# Fitting a minibinder to an archaeal helix-turn-helix protein

How do you grip a surface made largely of oily and aromatic side chains, with a loop trailing from one edge? Nonpolar groups need a close fit, while backbone groups need hydrogen-bond partners if they are taken out of water. That is the problem posed by this site on an HTH iclR-type domain-containing protein from Candidatus Bathyarchaeota archaeon.

The target sequence: MAKILELLSDGKWHTLEEIQETTKLTKGSIMRVIQFLEEYGFVMSDEEERKIRLDEKVRKFLAQTVTS

The starting minibinder, 91 residues long: HVILVIYFRIDLKTGEILEEKVKKAKASSKKAKYLEPIAYGFADLALLIAKKSKKSIKKGKLTNEFKGHTFVITFERNKDGTLDIEIEIEN

Predicted structure:
């Protein structure tokens, strides 16, 4: 799951094919993770273009830095 | 008030969960089944934040309002290359 979240951390749309090629995960594993992330609101999907990105609030949370 | 506390120990480099424990569970069984998966998501997010942080930062505390709950996430780097993550979920 962390590998997919890391790829999505740029806040941009990514296709399922792009995710598979980058993470080297099986298609089944990727689909299970994406289904989980979508179900619990971590990602948004564009079914027409078959791509996903982080929910904006999740992206902002991930983008923060810890200073102390 | 805190209704669920979940602890993770994660290998900082690989992201492998080495230990997990529910430390407090005052939420109903239905609520806990909904919140526990979300806690796994925030544990992985905290791992990514810790990995991009300077190694000199031993501890971090993060807060997020999500799905009607407050998530208070703390992480601590250990000398053995592991990360302790504690997630406190409030109503």

The binder's first helix lies against target residues including L5, Y40, F42, F61 and L62. Its third and fourth strands and a loop add contacts, notably with target F61 and with V66 in the target's tail. All structures and binding effects here come from computational prediction, not from laboratory tests.

Each step mutates the template, meaning the best design so far. Residues belong to the binder unless identified as the target's.

1. Is the F42→L/F75→L variant a stronger or weaker binder than the starting template? Far weaker, the prediction says. In the template, helix residue F42 meets target F42 and F61, while F75 on the fourth strand meets target V66. With both rings replaced by smaller leucines, the binder cannot be placed reliably, so there are no new contacts to compare. Lost aromatic bulk is a possible cause.

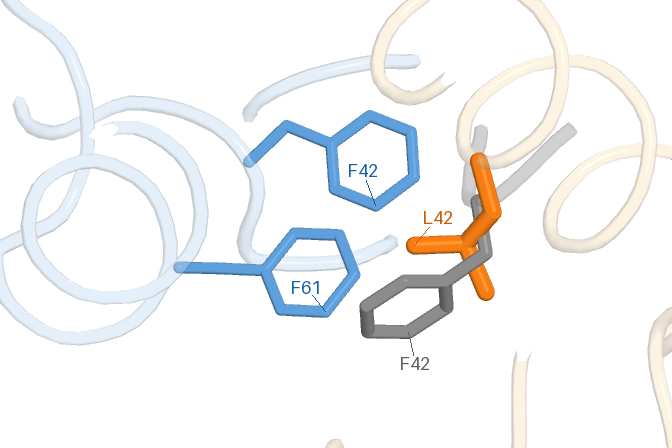
F42→L beside target F42 and F61, with the old side chain in gray, the new one in orange and target residues in blue. In every panel, a dashed line is a polar contact in that particular model; the text counts only contacts that most of the models share.

2. Suppose P37→N/T63→K is introduced: is binding predicted to drop? No, it is predicted to rise, and both mutations enter the template. On the helix, N37 keeps proline's contacts with target F36 and Y40 and adds a hydrogen bond to that tyrosine. Position 63, on the third strand, only grazes target F61 before and after. The new bond is the visible change, but that does not establish it as the cause.

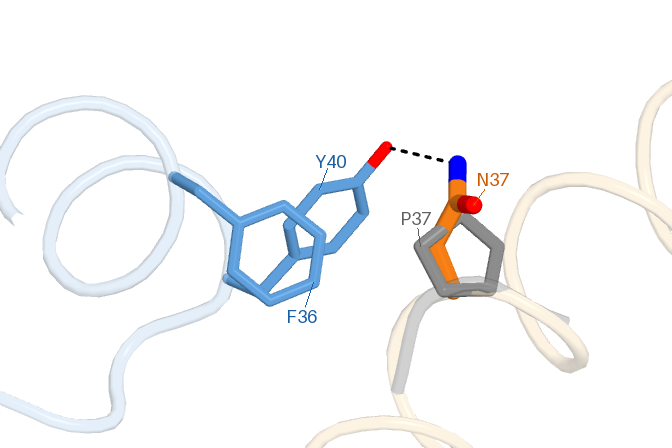
P37→N with target F36 and Y40.

3. Does L45→M/F75→H raise binding? It doesn't; predicted binding falls, and the template stays. Helix residue L45 nestles among target L5, F42, V58, F61 and L62, and methionine keeps all but the first. The more polar H75 hardly reaches target V66, and D44 loses its hydrogen bond to the backbone of target A2. Looser packing at either mutated position could be responsible.

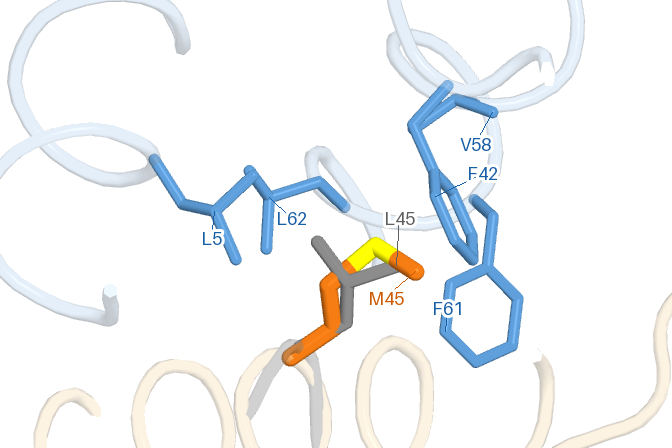
L45→M among target L5, F42, V58, F61 and L62.

4. Is I38→S/I49→T better, worse or the same for binding? It is predicted to be far worse, and is discarded. These helix isoleucines cover separate patches, I38 against target Y40 and I49 against target F61 and L62. With small hydroxyl-bearing side chains in their place, no trustworthy bound arrangement emerges. The pair probably removes too much nonpolar surface.

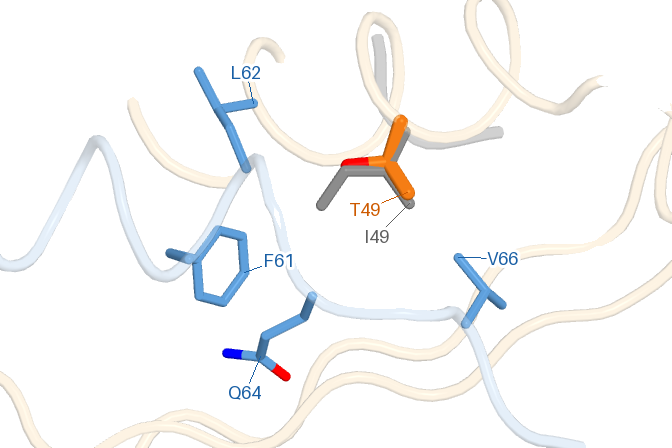
I49→T near target F61, L62, Q64 and V66.

5. Does K52→R/I73→V leave the target more firmly bound? Yes, the modelled grip is firmer, and this becomes the template. Helix residue K52 hydrogen-bonds to the backbone of target L62, whereas R52 reaches the backbone of target Q64 as well. Arginine's broad guanidinium group is well suited to bridging carbonyls. On the fourth strand, the shorter V73 still meets target F61, and it may share the credit.

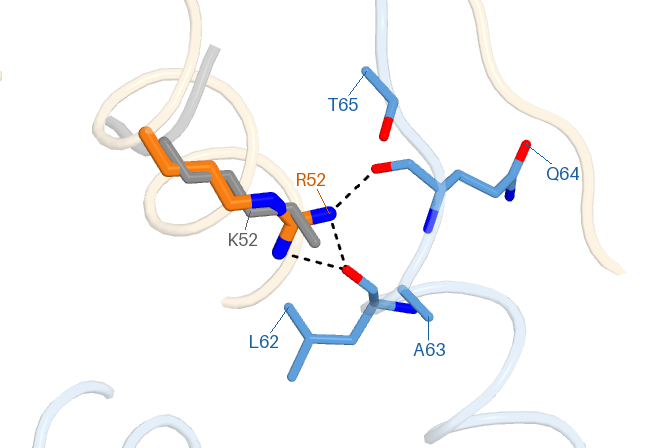
K52→R alongside target L62, A63, Q64 and T65.

6. Would L48→I/K79→S outcompete the template for the target? Plausibly not; they are predicted to be evenly matched, so the template stays. On the helix, I48 retains leucine's contacts with target L5, E6 and L62 and adds target A2. Loop position 79 has no lasting contact either way. R52 trades its backbone bonds for one to target S9, and N64 bonds to the backbone of target K57. Gains and losses may simply cancel.

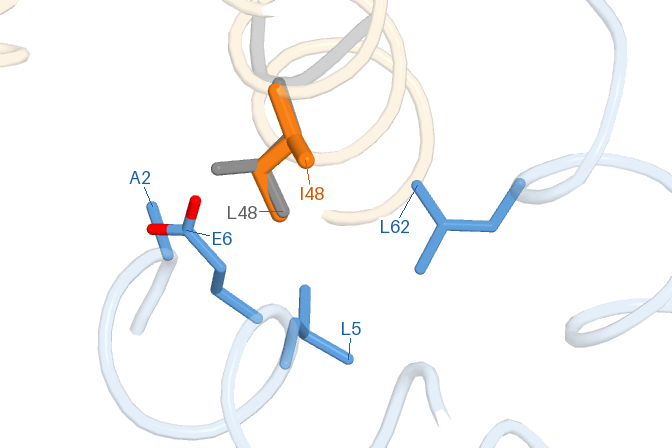
L48→I with target A2, L5, E6 and L62.

7. Is D44→V/N64→V a stronger or weaker binder than the template? Stronger, by prediction, and both mutations are carried forward. Helix position 44 gives up its hydrogen bond to the backbone of target A2, but valine keeps contact with target M1 and A2 and adds target L5. On the third strand, V64 meets target F61 as asparagine did. Binder Y40 now reaches target M1 and F36, while F66 leaves target F42. Compact nonpolar groups seem to suit these oily surroundings.

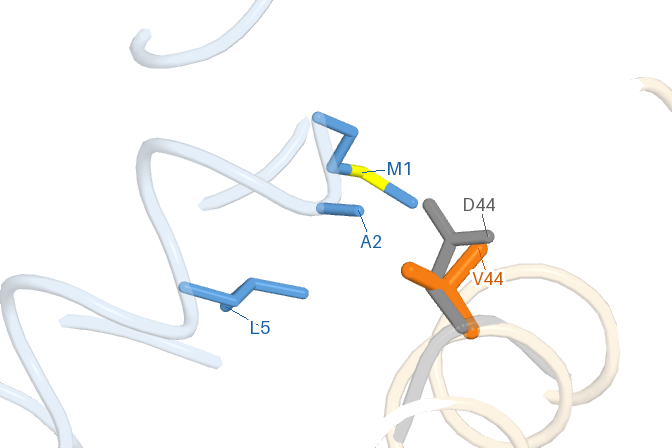
D44→V beside target M1, A2 and L5.

8. With I38→G/V64→A in place, is binding predicted to drop? Yes, sharply, so neither is kept. I38 rests against target Y40, whereas glycine, with no side chain, only skims target Y40 and F42. A64 still meets target F61, though with less surface to offer. Thinner packing is a likely explanation, and glycine may also loosen the helix.

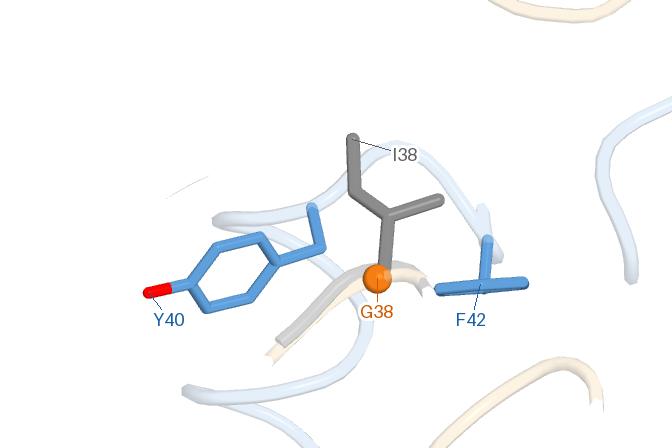
I38→G near target Y40 and F42.

9. Does G41→Y/V44→M raise binding? It doesn't; computed binding falls steeply, and the template stands. Helix residue G41 just brushes target M1 and F42, while tyrosine engages both, along with target F36, L37 and Y40. However, M44 keeps only faint contact with target M1 and L5, binder Y40 loses target F36, and L45 loses target V58. The added bulk may be wedging neighboring side chains away.

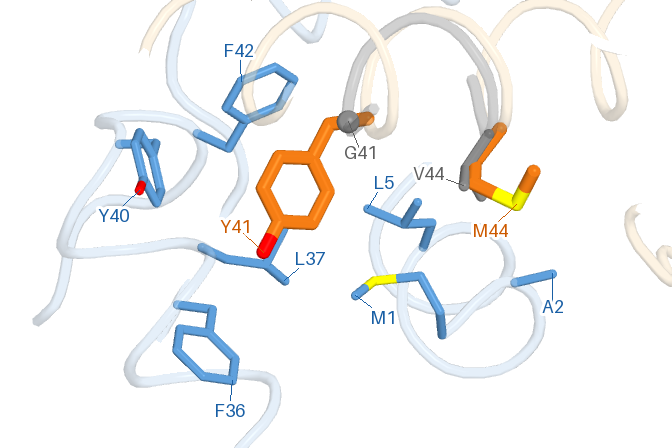
G41→Y/V44→M among target M1, A2, L5, F36, L37, Y40 and F42.

10. Is A46→W/I57→H better, worse or the same as the template? Far worse in predicted binding, so it is set aside. Helix residue A46 scarcely meets target F61, while tryptophan presses against target F61 and V66. In the loop, I57 spans target V66, T67 and S68, but histidine holds only the first, adding a bond to its backbone. V73 also loses target F61, and R52 its bond to target Q64. Crowding, a poorer hold on the tail, or both could explain it.

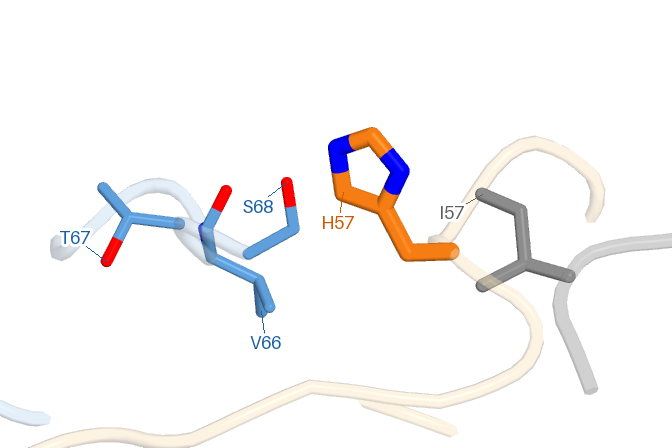
I57→H beside target V66, T67 and S68.

11. Does F42→L/L48→A hold the target more firmly than the template does? No, far less firmly in the model, and the pair is dropped. L42 still meets target F42 and F61, as the ring did. A48, however, gives up leucine's contacts with target L5 and E6 and only grazes target L62. That gap is the obvious suspect, though losing the aromatic ring may cost something too.

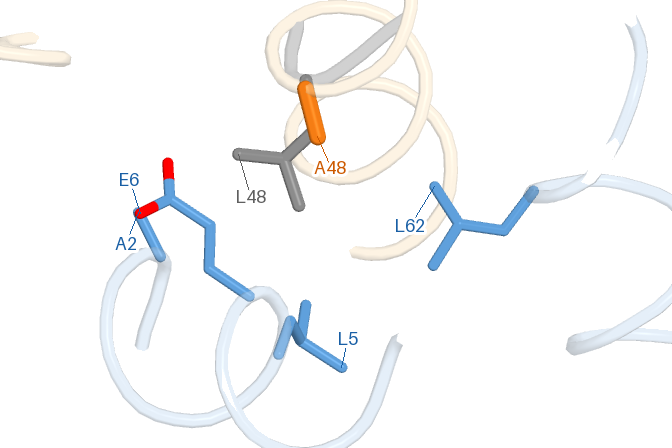
L48→A with target A2, L5, E6 and L62.

12. Would F66→M/F75→E outcompete the template? No, it is expected to lose by a wide margin, and the template stays. On the third strand, F66 lies against target G41 and V58, whereas methionine meets target G41 and F42. E75 fails to maintain phenylalanine's contact with target V66, and I57 loses target T67 and S68. A charged carboxylate is probably a poor substitute for a ring beside valine, although either mutation could contribute.

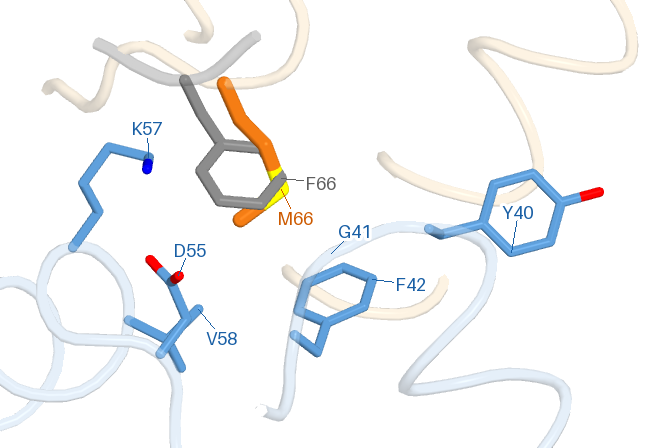
F66→M near target Y40, G41, F42, D55, K57 and V58.

13. Does I49→W/R52→M make a stronger or weaker binder? A much weaker one, by prediction, so neither is retained. Tryptophan keeps isoleucine's contact with target L62, swaps target F61 for target V66, and bonds to the backbone of target Q64. Methionine's side chain cannot donate arginine's hydrogen bonds and only skims target S9 and L62. L48 and I57 also shed contacts. New bonds elsewhere along the target's tail apparently fail to compensate.

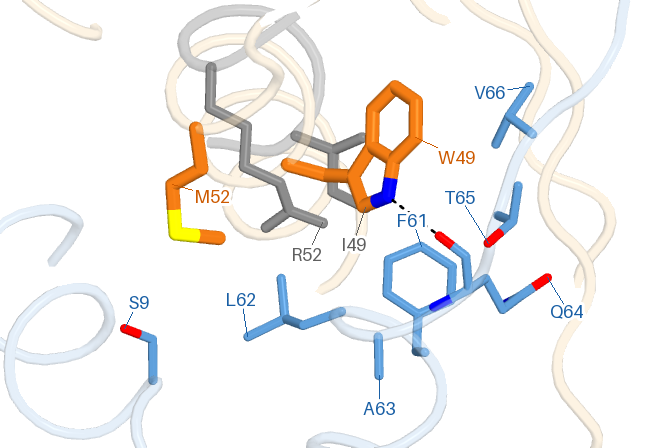
I49→W/R52→M with target S9 and F61 through V66.

14. If F42→W/L45→N is introduced, is binding predicted to drop? Yes, it is, and the template is unchanged. W42 keeps target F42 and F61 and adds target V58. N45 retains target F61 and L62 but loses leucine's contacts with target L5, F42 and V58. A polar amide in this oily center plausibly costs more than any benefit from the larger ring.

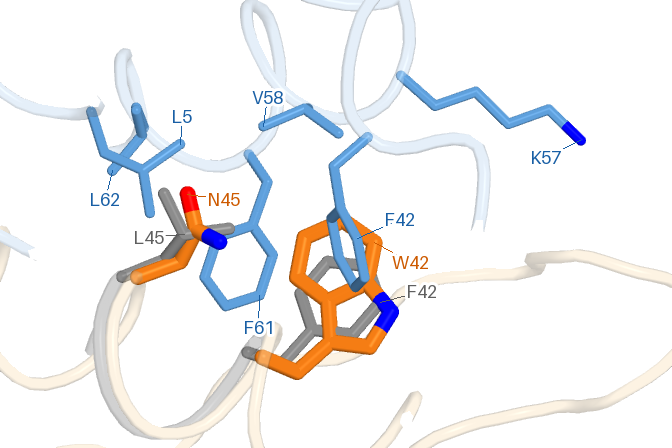
F42→W/L45→N among target L5, F42, K57, V58, F61 and L62.

15. Does N37→P/I57→V raise binding? It doesn't; predicted binding is about level, so N37 and I57 stay. Proline still meets target F36 and Y40, without the hydrogen bond. V57 holds target V66 and T67 but lets go of target S68, while binder L62 gains target V66. Both changes appear tolerable, which cautions against crediting step 2 to the N37 hydrogen bond alone.

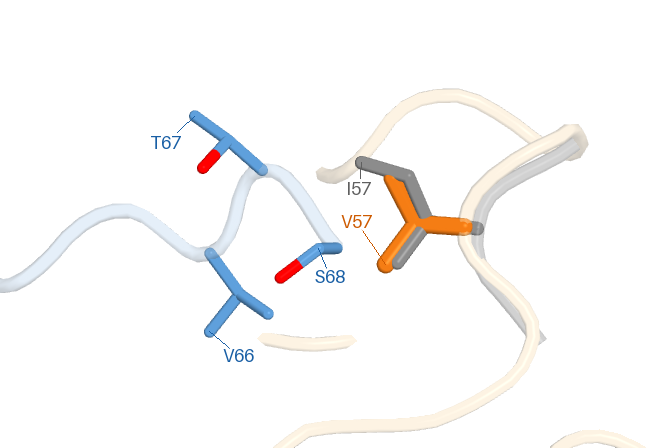
I57→V alongside target V66, T67 and S68.

16. Is A46→F/K67→Q better, worse or the same for binding? Far worse, as computed, and it is not kept. F46 reaches target V66, where alanine only brushed target F61. Loop residue K67 lightly touches target Y40 and G41, while glutamine bonds to that tyrosine's backbone. As in step 10, V73 loses target F61 and R52 its bond to target Q64. The repeated pattern suggests that a large ring at position 46 disturbs its neighbors.

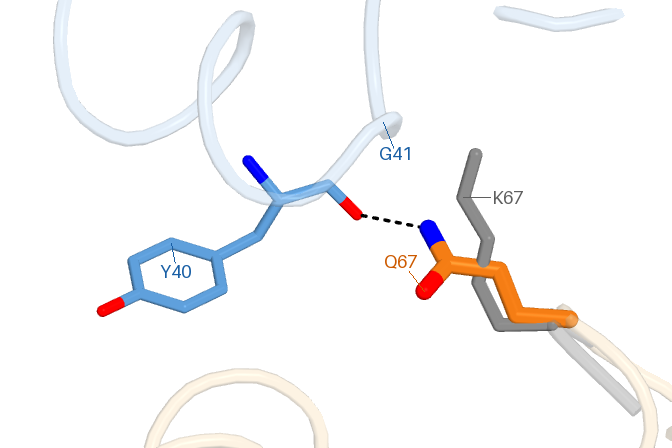
K67→Q beside target Y40 and G41.

17. Does G60→D/K63→M leave the target more firmly bound? No, less firmly in the prediction, and the template stands. Both positions lie on the third strand. D60 loses glycine's faint contact with target V66, while M63 grazes target F61 and Q64 much as lysine does. R52 loses its bond to the backbone of target Q64, but these small shifts do not clearly explain the result.

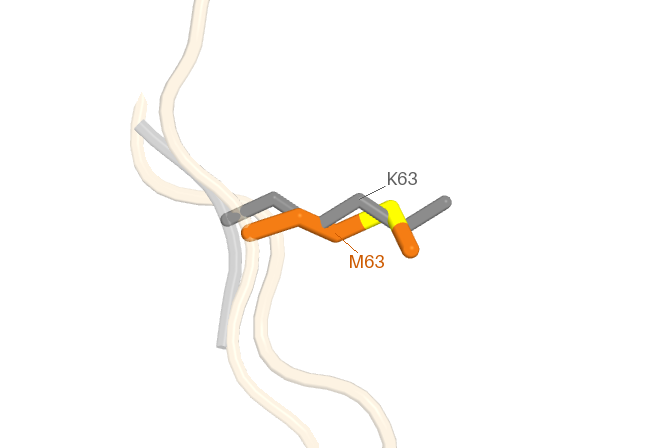
K63→M, with no target residue near enough to be drawn.

The best design is the template formed in step 7, carrying P37→N/D44→V/K52→R/T63→K/N64→V/I73→V. It is predicted to bind far better than the starting design, and its interface is modelled with confidence.

Its sequence: HVILVIYFRIDLKTGEILEEKVKKAKASSKKAKYLENIAYGFAVLALLIAKRSKKSIKKGKLKVEFKGHTFVVTFERNKDGTLDIEIEIEN

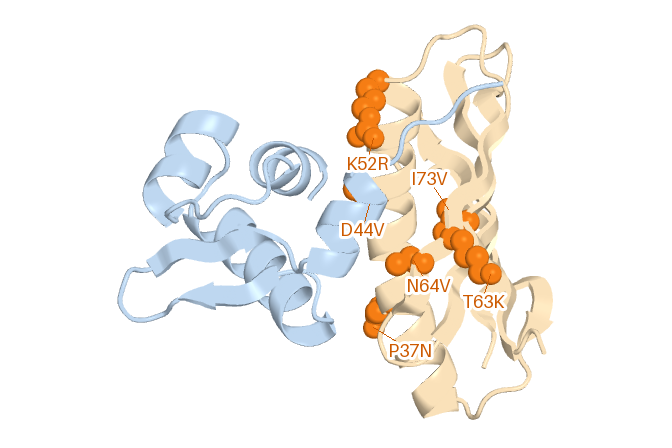
The whole final complex, with the target in pale blue, the binder in pale orange and side chains that differ from the start as orange spheres.

What does this target want from a binder? The predictions favor a closely fitted nonpolar helix face: I38 against target Y40, an aromatic F42 with aliphatic L45 and I49 around target F61, and V44 and L48 by target L5. Nonpolar strand residues L62, V64 and V73 also surround target F61, while F66 covers target G41 and V58. F75 and an aliphatic residue at 57 hold the tail at target V66.

The favored designs keep their hydrogen bonds toward the edges, with R52 bridging the backbone of target L62 and Q64. The bond from N37 to target Y40 looks dispensable.

The predictions disfavor shrinking the helix anchors at 38 and 48, placing polar groups at 45, 49 or 75, and forcing large rings into 41, 46 or 49. Because the mutations come in pairs, each of these preferences is an inference. Together they suggest judging a new contact by what it displaces as well as by what it adds.